Q: The target is a SAM-dependent methyltransferase from Bacillaceae: MAGDRFDPNEAARLLDPERKKLVDADWVAEKLGIEGKMNVIDLGAGNGYFTLPIAARTKGDVYAVDVEPEMLGMLSARVEEAGFEHVGYIQSDLEDVSLGDNVAERAVIAFVIHEVGDRVKAFKEMKRMLTKGGRGAVVEWARVDNPHAGPPQHERLAPDDVTADMKKAGLAVDEVVHHSEVYTIFFHIPV

The starting design is an 87-residue minibinder: GERIRRALERVAREAGHRLVSFEVRRVDDDPENPSVRIRATFRSDRGRATIVAQLTRREFGPDADESNPAFMAALARLFRRALRAAR

Co-folded model of the target and the binder:
């Protein structure tokens, strides 16, 4: 019935309360201007921390990509329970994604790029899948003293190294936003 | 089974793909709401795509399987949506 509303921020918090303390997925989706019938890709979707707020903001398709089929299965069930019917679940490696060219206007890749073997190749895949003028966000662990969560220091990426790889792949970096233990890089696809 | 296979083949043809393989697995991570996970691999001239759907007993009752037309419709919808964008 109209009037009953799923609150994606509360669902995201209940799903992954530690991640909510690090980065607000609703803020990222709002910053990206996700709206209308935009198609959106969530690369490394995991338990749906970004998937659910994204699905609440667009009536277009949301494509959740993850290498782990068990994660996608659990995500599929959570998304159905939340009442969303516009999410697709693709099992894929991020260096060679099984989505076509120019299929989405927005993309998020969060807490995954530090695990990718060839980051430039992964960013070229993002460029390929996004429309011209499309926008996206890369969210990663910051290299901070005495980190409270996330991977060991040697697995964390300096933001300048990530932006350099993004530029090599042809992405235009718009902004780097720093939080206490994470950073978010916003970018667009040059026209 | 056979009804799931036929539905996946139909969805694949609609999208210009061919069904390569699939598996159906019962998932009991919530004992009051067991679910069925379907993982299917498809092929096109441009490559392969593997798509996952999980459908719950909460939504479809005790007949969360191919005997239930609503279950089959949801399965087709989920796979069709992902295949629409697949390579």
């Amino acid at each position: 019935m109209a009037g009953d509303r799923f609150d994606p921020n509360e669902a995201a918090r209940l799903l992954d309360p530690e991640r909510k303390k690090l980065v607000d997925a609703d803020w990222v989706a709002e910053k990206l201007g996700i709206e209308g019938k935009m198609n959106v890709i969530d690369l490394g979707a995991g338990n749906g921390y970004f998937t659910l707020p994204i699905a609440a903001r667009t009536k277009g398709d949301v494509y959740a990509v993850d290498v782990e089929p068990e994660m996608l299965g659990m995500l599929s069930a959570r998304v159905e329970e939340a009442g969303f019917e516009h999410v697709g679940y693709i099992q894929s490696d991020l260096e060679d994604v099984s989505l076509g060219d120019n299929v989405a206007e927005r993309a998020v890749i969060a807490f995954v790029i530090h695990e990718v073997g060839d980051r430039v190749k992964a960013f070229k895949e993002m460029k390929r899948m996004l429309t011209k003028g499309g926008r996206g966000a890369v969210v990663e662990w910051a290299r901070v003293d005495n980190p409270h969560a996330g991977p060991p220091q040697h697995e964390r990426l300096a933001p300048d190294d990530v932006t350099a790889d993004m530029k090599k792949a042809g992405l235009a970096v718009d902004e780097v936003v720093h939080h206490s233990e994470v950073y978010t890089i916003f970018f667009h696809i040059p026209v | 089974g056979e009804r799931i296979r036929r539905a996946l083949e139909r969805v694949a043809r609609e999208a210009g793909h061919r069904l390569v393989s699939f598996e159906v697995r019962r998932v009991d991570d919530d004992p009051e709401n067991p679910s069925v996970r379907i993982r299917a691999t498809f092929r096109s001239d441009r490559g392969r795509a593997t798509i996952v759907a999980q459908l719950t007993r909460r939504e479809f009752g005790p007949d969360a399987d191919e005997s239930n037309p609503a279950f089959m419709a949801a399965l087709a919808r989920l796979f069709r949506r992902a295949l629409r964008a697949a390579r």

How does it sit on the target?

A: The binder's third strand pairs backbone to backbone with target Y89 and Q91. Its second helix covers target Y63, G88 and I90, with arginines reaching the acidic residues around them. These structures and all the binding effects are computed rather than measured, so they may be mistaken.

Q: With I51→W and V52→L, is binding tightened or loosened?

A: Greatly loosened, by the look of the prediction. On the third strand, I51 grazes target Y89 and I90, while V52 rests against target P69 and L72. The variant cannot be placed reliably. Added bulk may disrupt the strand pairing, though either replacement could be responsible.

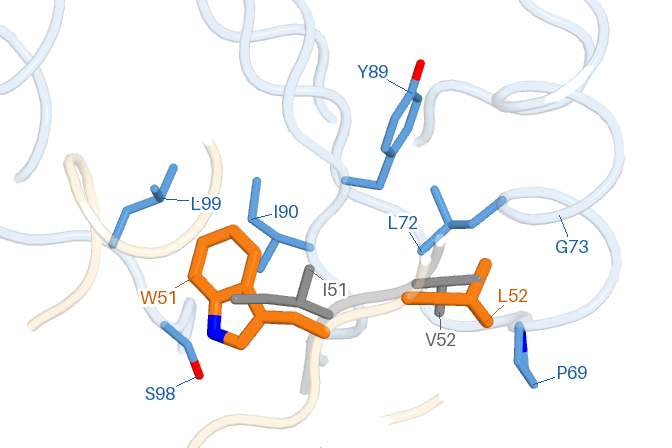
I51→W and V52→L near target P69, L72, Y89 and I90, with old side chains gray, new ones orange and target residues blue. These views use one predicted model apiece and draw its polar contacts as dashes; a bond that most other predictions lack is treated as absent in the text.

Q: Should D29→I with Q54→R bind worse than the best design so far?

A: Yes, it is predicted to be far worse. Binder D29, in a loop, has no lasting target contact, but Q54 on the third strand lies against target G73 and A77. No dependable pose emerges, perhaps because arginine fits poorly against that helix.

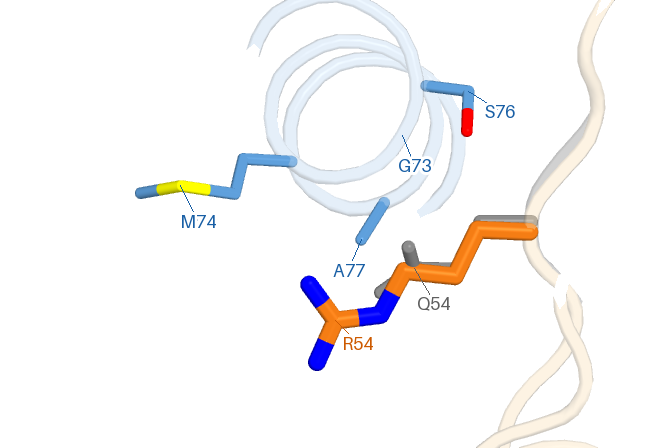
Q54→R beside target G73, S76 and A77.

Q: Is binding gained or reduced with R58→S and L78→E?

A: Reduced, in the model. Binder loop position 58 loses its salt bridge to target E81. On the second helix, E78 brings a negative charge close to target E80, and neighboring R77 loses its bridge to that residue. Both changes plausibly suit this acidic patch poorly.

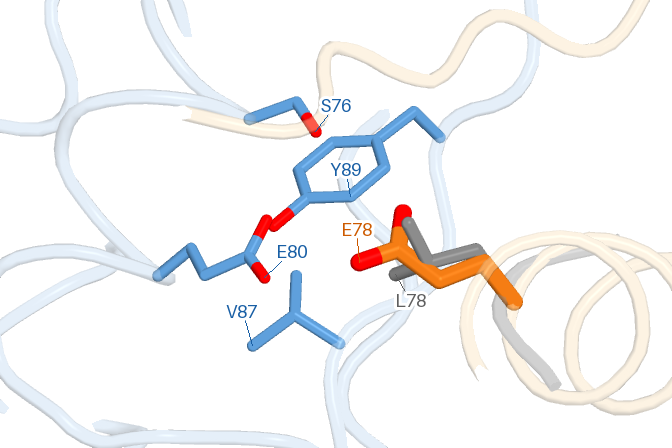
L78→E near target E80, V87 and Y89.

Q: Do E59→Y and A86→Y weaken binding?

A: Yes, the predicted loss is large. These loop tyrosines meet target E80 and S98 respectively, but binder A82 loses its contact with target G88 and I90. Accommodating the rings may unseat the second helix.

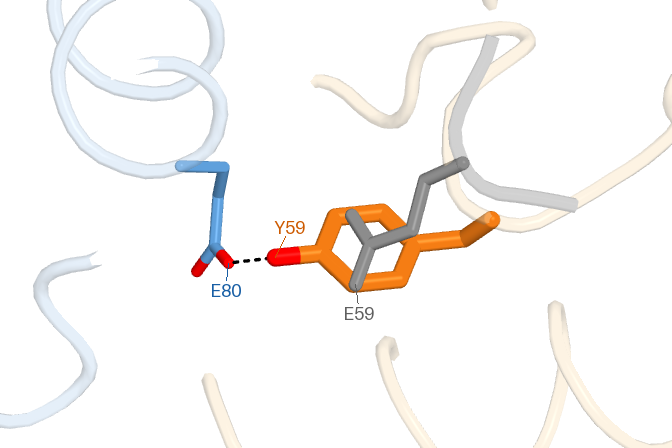
E59→Y beside target E80.

Q: Does F60→Y make the association less stable?

A: No, it is predicted to become more stable. Neither ring holds a target contact from this loop. Binder E59 no longer sits close to target E80, which may ease repulsion, but the contacts offer no direct explanation. Y60 is carried forward.

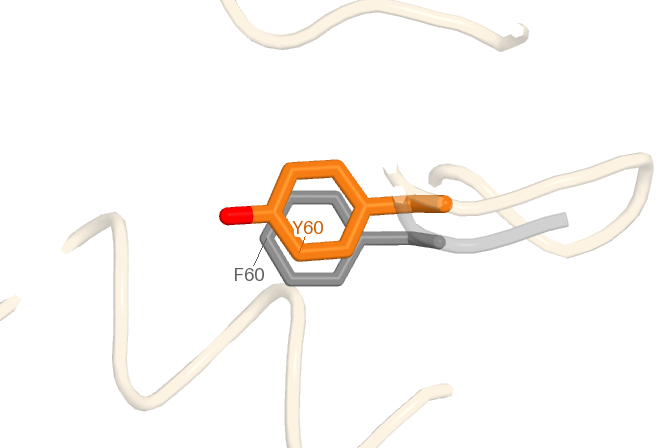
F60→Y, with no target residue close enough to draw.

Q: Should I worry that I51→R and R77→K might wreck binding?

A: Yes, binding is predicted to worsen sharply. Beforehand, I51 lies by target Y89 and I90, and R77 on the second helix bridges to target E80. Afterward, the binder has no trustworthy placement. A long, charged side chain beside that nonpolar patch is one possible cause.

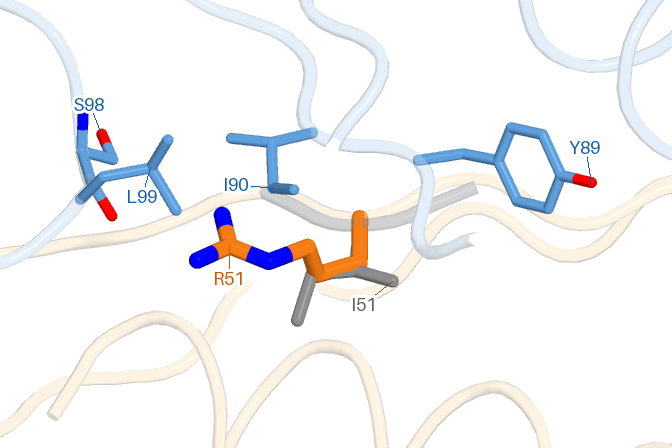
I51→R, laid onto the earlier design's pose, near target Y89, I90 and L99.

Q: Do A49→Y and E59→D tighten or loosen binding?

A: They are expected to loosen it greatly. Binder A49, on the third strand, only brushes target S98, as E59 does target E80 and E81. With no reliable structure for the variant, these light contacts leave the loss unexplained.

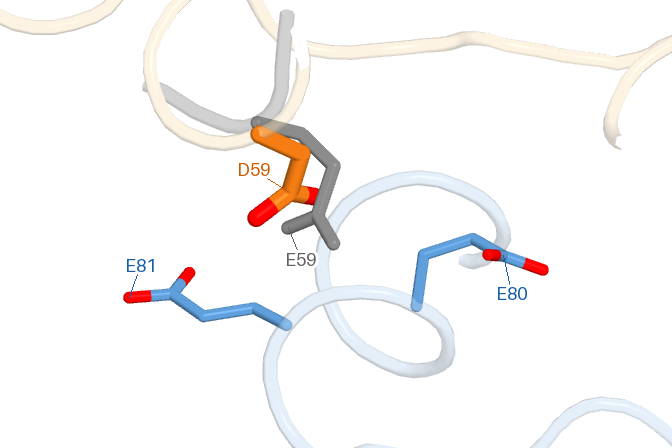
E59→D near target E80 and E81.

Q: Would R39→I with I51→V bind worse than the best design so far?

A: No, it is predicted to bind better. Position 39, on the binder's second strand, gives up a hydrogen bond to target Q91, and V51 still skims target Y89. Both new residues favor strands, which might help, though the contacts show no evident gain. Both are kept.

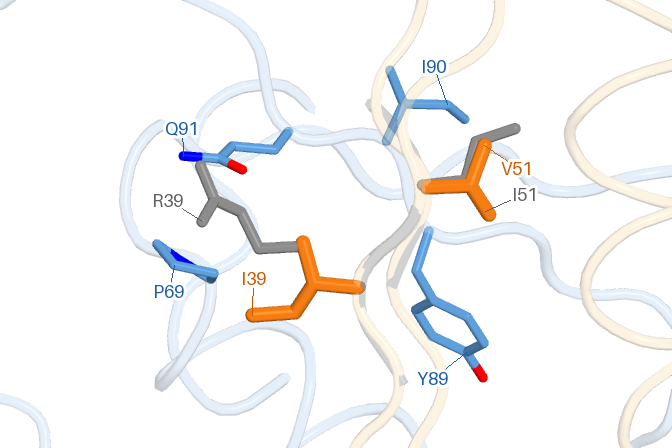
R39→I and I51→V near target P69, Y89, I90 and Q91.

Q: Is binding gained or reduced with T50→F and A85→L?

A: Much reduced, according to the prediction. F50 preserves the strand pairing with target Q91. L85, on the second helix, adds contact with target N39, yet binder L78 and R81 stop resting against target Y89 and D61 respectively. The larger residues may shift the fit.

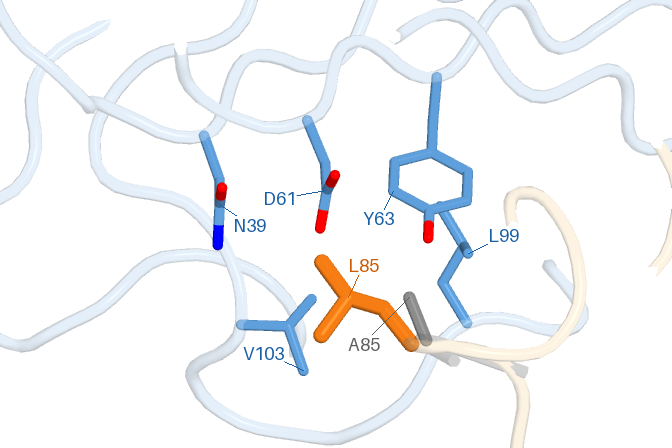
A85→L among target N39, Y63 and V103.

Q: Do A53→E and Y60→E weaken binding?

A: Yes, severely in the model. E53, on the third strand, gains a hydrogen bond to target S76, while E60 has no stable contact. Binder N33 and T56 lose their hydrogen bonds to target E81. Extra negative charge may be unwelcome on this acidic face.

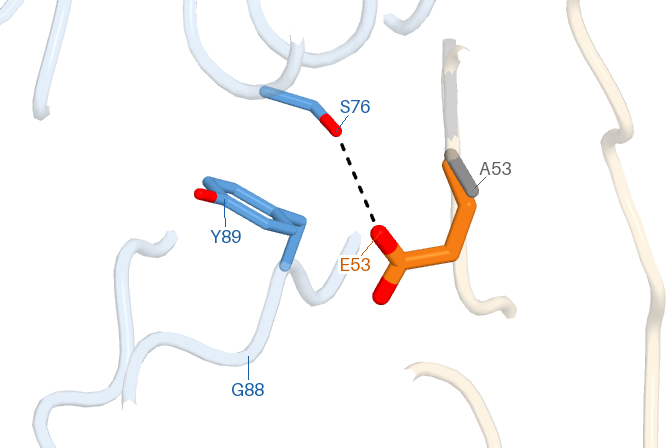
A53→E beside target S76, G88 and Y89.

Q: Do I39→R and R81→L destabilize the association?

A: No, computed stability is about the same, and neither is kept. R39 regains its hydrogen bond to target Q91. On the second helix, L81 loses the salt bridge to target D61 but lies against target Y63, H86 and V87, so nonpolar contact may compensate.

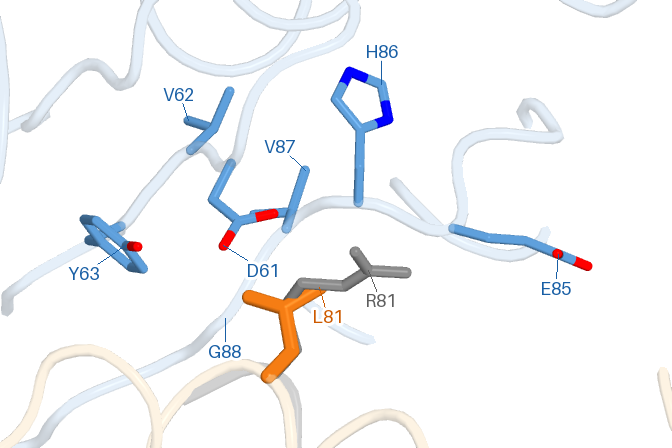
R81→L near target D61, Y63, H86 and V87.

Q: Is there reason to fear that E59→H ruins binding?

A: No, the prediction leaves binding about where it is. Histidine still touches target E81 and removes the like-charge pairing, which apparently is not enough to help. E59 stays.

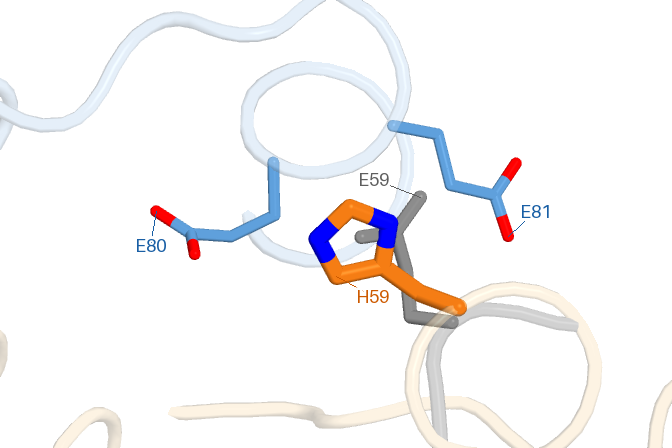
E59→H beside target E80 and E81.

Q: With I39→E and R87→P, is binding tighter or looser?

A: Seemingly neither, in the model, so neither is adopted. E39 settles against target P69. At the binder's tail, proline loses salt bridges to target D96 and E125 but still meets target S98 and L99. Relief of repulsion from target R128 may offset the loss.

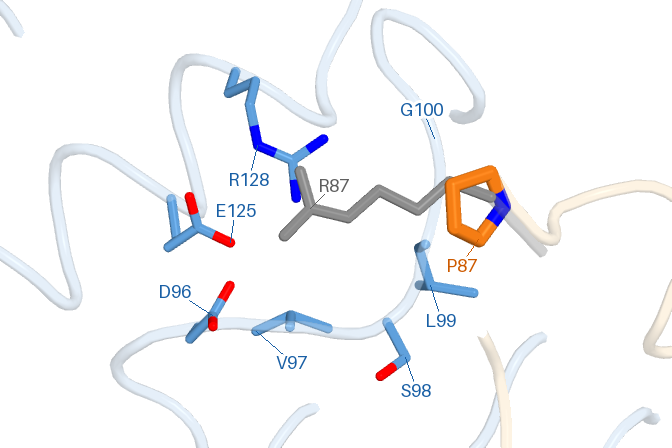
R87→P near target D96, S98, E125 and R128.

Q: Should T50→V with R81→G bind worse than the best design so far?

A: Yes, it is expected to be much worse. V50 maintains the pairing with target Q91, but G81 gives up the contacts with target D61, E85, H86 and V87. Glycine probably leaves that surface uncovered and may also weaken the helix.

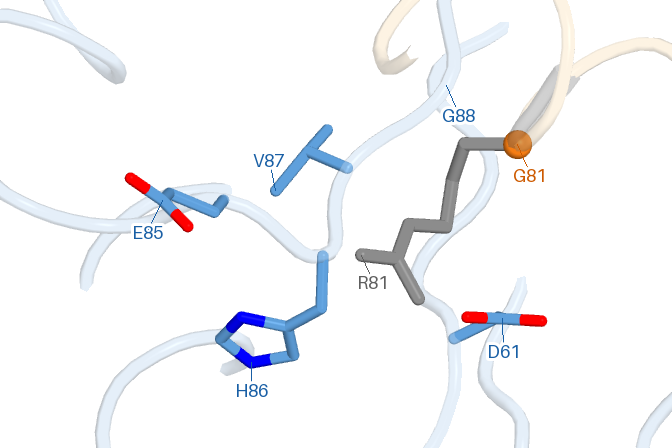
R81→G near target D61, E85, H86 and V87.

Q: Does V52→S gain binding or reduce it?

A: Predicted binding falls steeply. Serine still touches target P69 and L72 and hydrogen-bonds to the P69 backbone, but the backbone pairing with target Y89 disappears. A nonpolar side chain here seems to hold the strand in place.

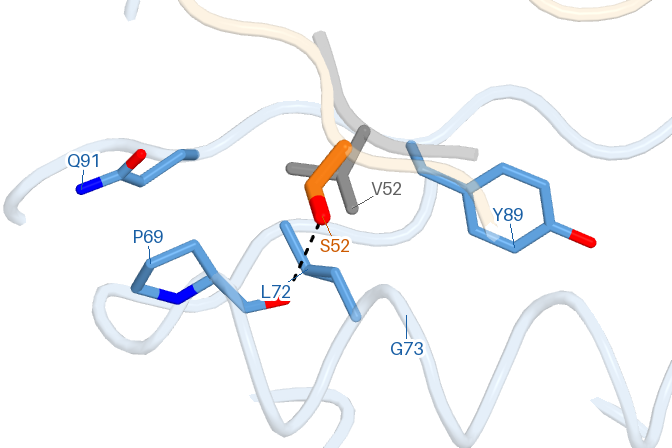
V52→S among target P69, L72 and Y89.

Q: Does A82→L weaken binding?

A: Yes, the computed drop is large. A82 sits on the second helix against target G88 and I90, and with leucine no convincing complex forms. There is probably room for little more than a methyl group.

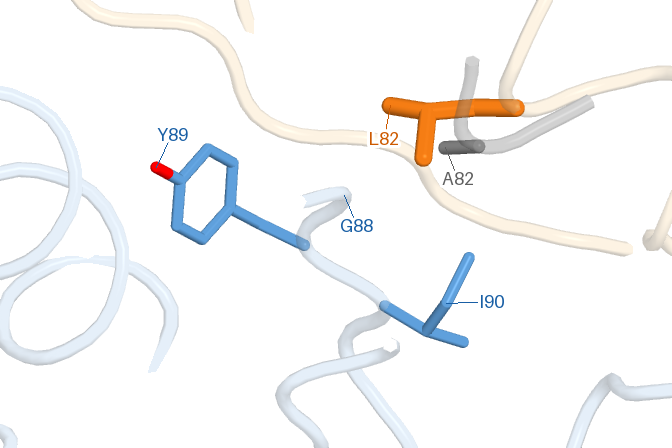
A82→L beside target G88, Y89 and I90.

Q: Is the association less stable with T56→S?

A: No, modelled stability is about the same. T56, on the third strand, touches target A77 and hydrogen-bonds to target E81. Serine sustains neither contact, suggesting that both are dispensable. T56 stays.

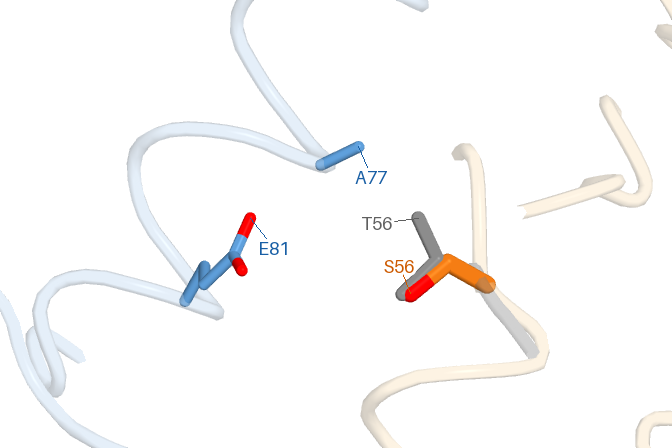
T56→S near target A77 and E81.

Q: I'm worried that E59→L and R81→I might wreck binding. Should I be?

A: No, they are predicted to enhance it, and both are kept. L59 lies along target E80 and E81 without charge repulsion. I81 gives up the salt bridge but covers target D61, H86, V87 and now G88. Better nonpolar contact may explain the gain, though this step cannot separate the replacements.

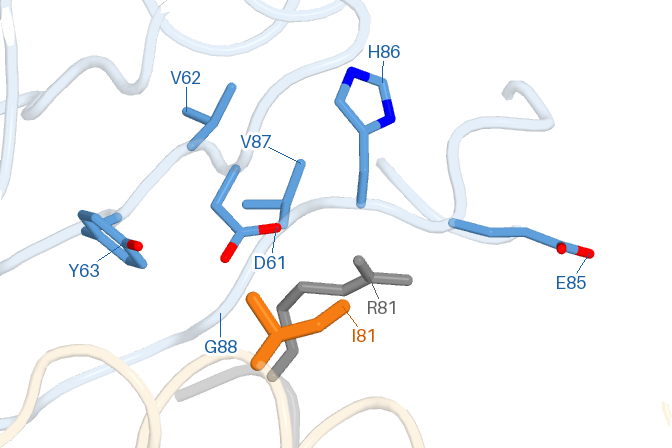
R81→I against target D61, H86, V87 and G88.

Q: Which design comes out best overall?

A: The one carrying R39→I, I51→V, E59→L, F60→Y and R81→I. Its interface is modelled with confidence, and it is predicted to bind far better than the start.

Its sequence is: GERIRRALERVAREAGHRLVSFEVRRVDDDPENPSVRIIATFRSDRGRATVVAQLTRRLYGPDADESNPAFMAALARLFRIALRAAR

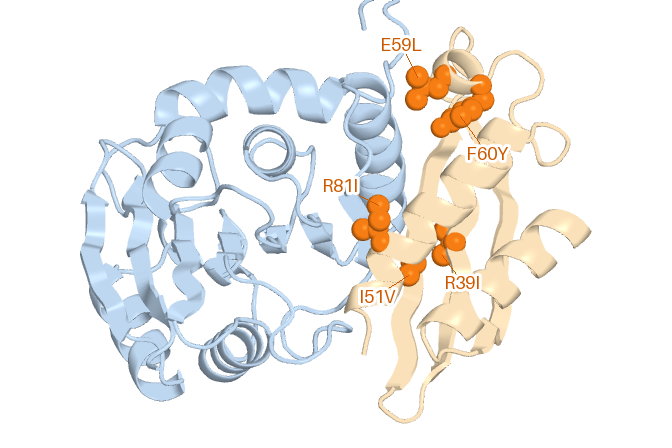
The whole final complex, with the target pale blue, the binder pale orange and side chains that differ from the start as orange spheres.

Q: What does this target want from a binder?

A: The predictions favor a strand paired with target Q91 and Y89 through binder positions 50 and 52, beside a closely seated helix. The clearest side-chain preferences are nonpolar valine at binder 52, small alanine at 82 and, for less obvious reasons, tyrosine over phenylalanine at 60.

Paired replacements suggest, less firmly, that the binder does best with valine at 51, leucine at 59, alanine at 85 and a substantial side chain such as isoleucine at 81. Binder R58, R77 and R84 supply salt bridges to the target's acidic rim, while those from positions 81 and 87 appear optional.

The predictions disfavor a bulky residue at binder 82 and serine at 52. They also caution against large residues at 49 to 52, glycine at 81, and new glutamates at 53, 60 or 78, on the side facing the target's acidic helix.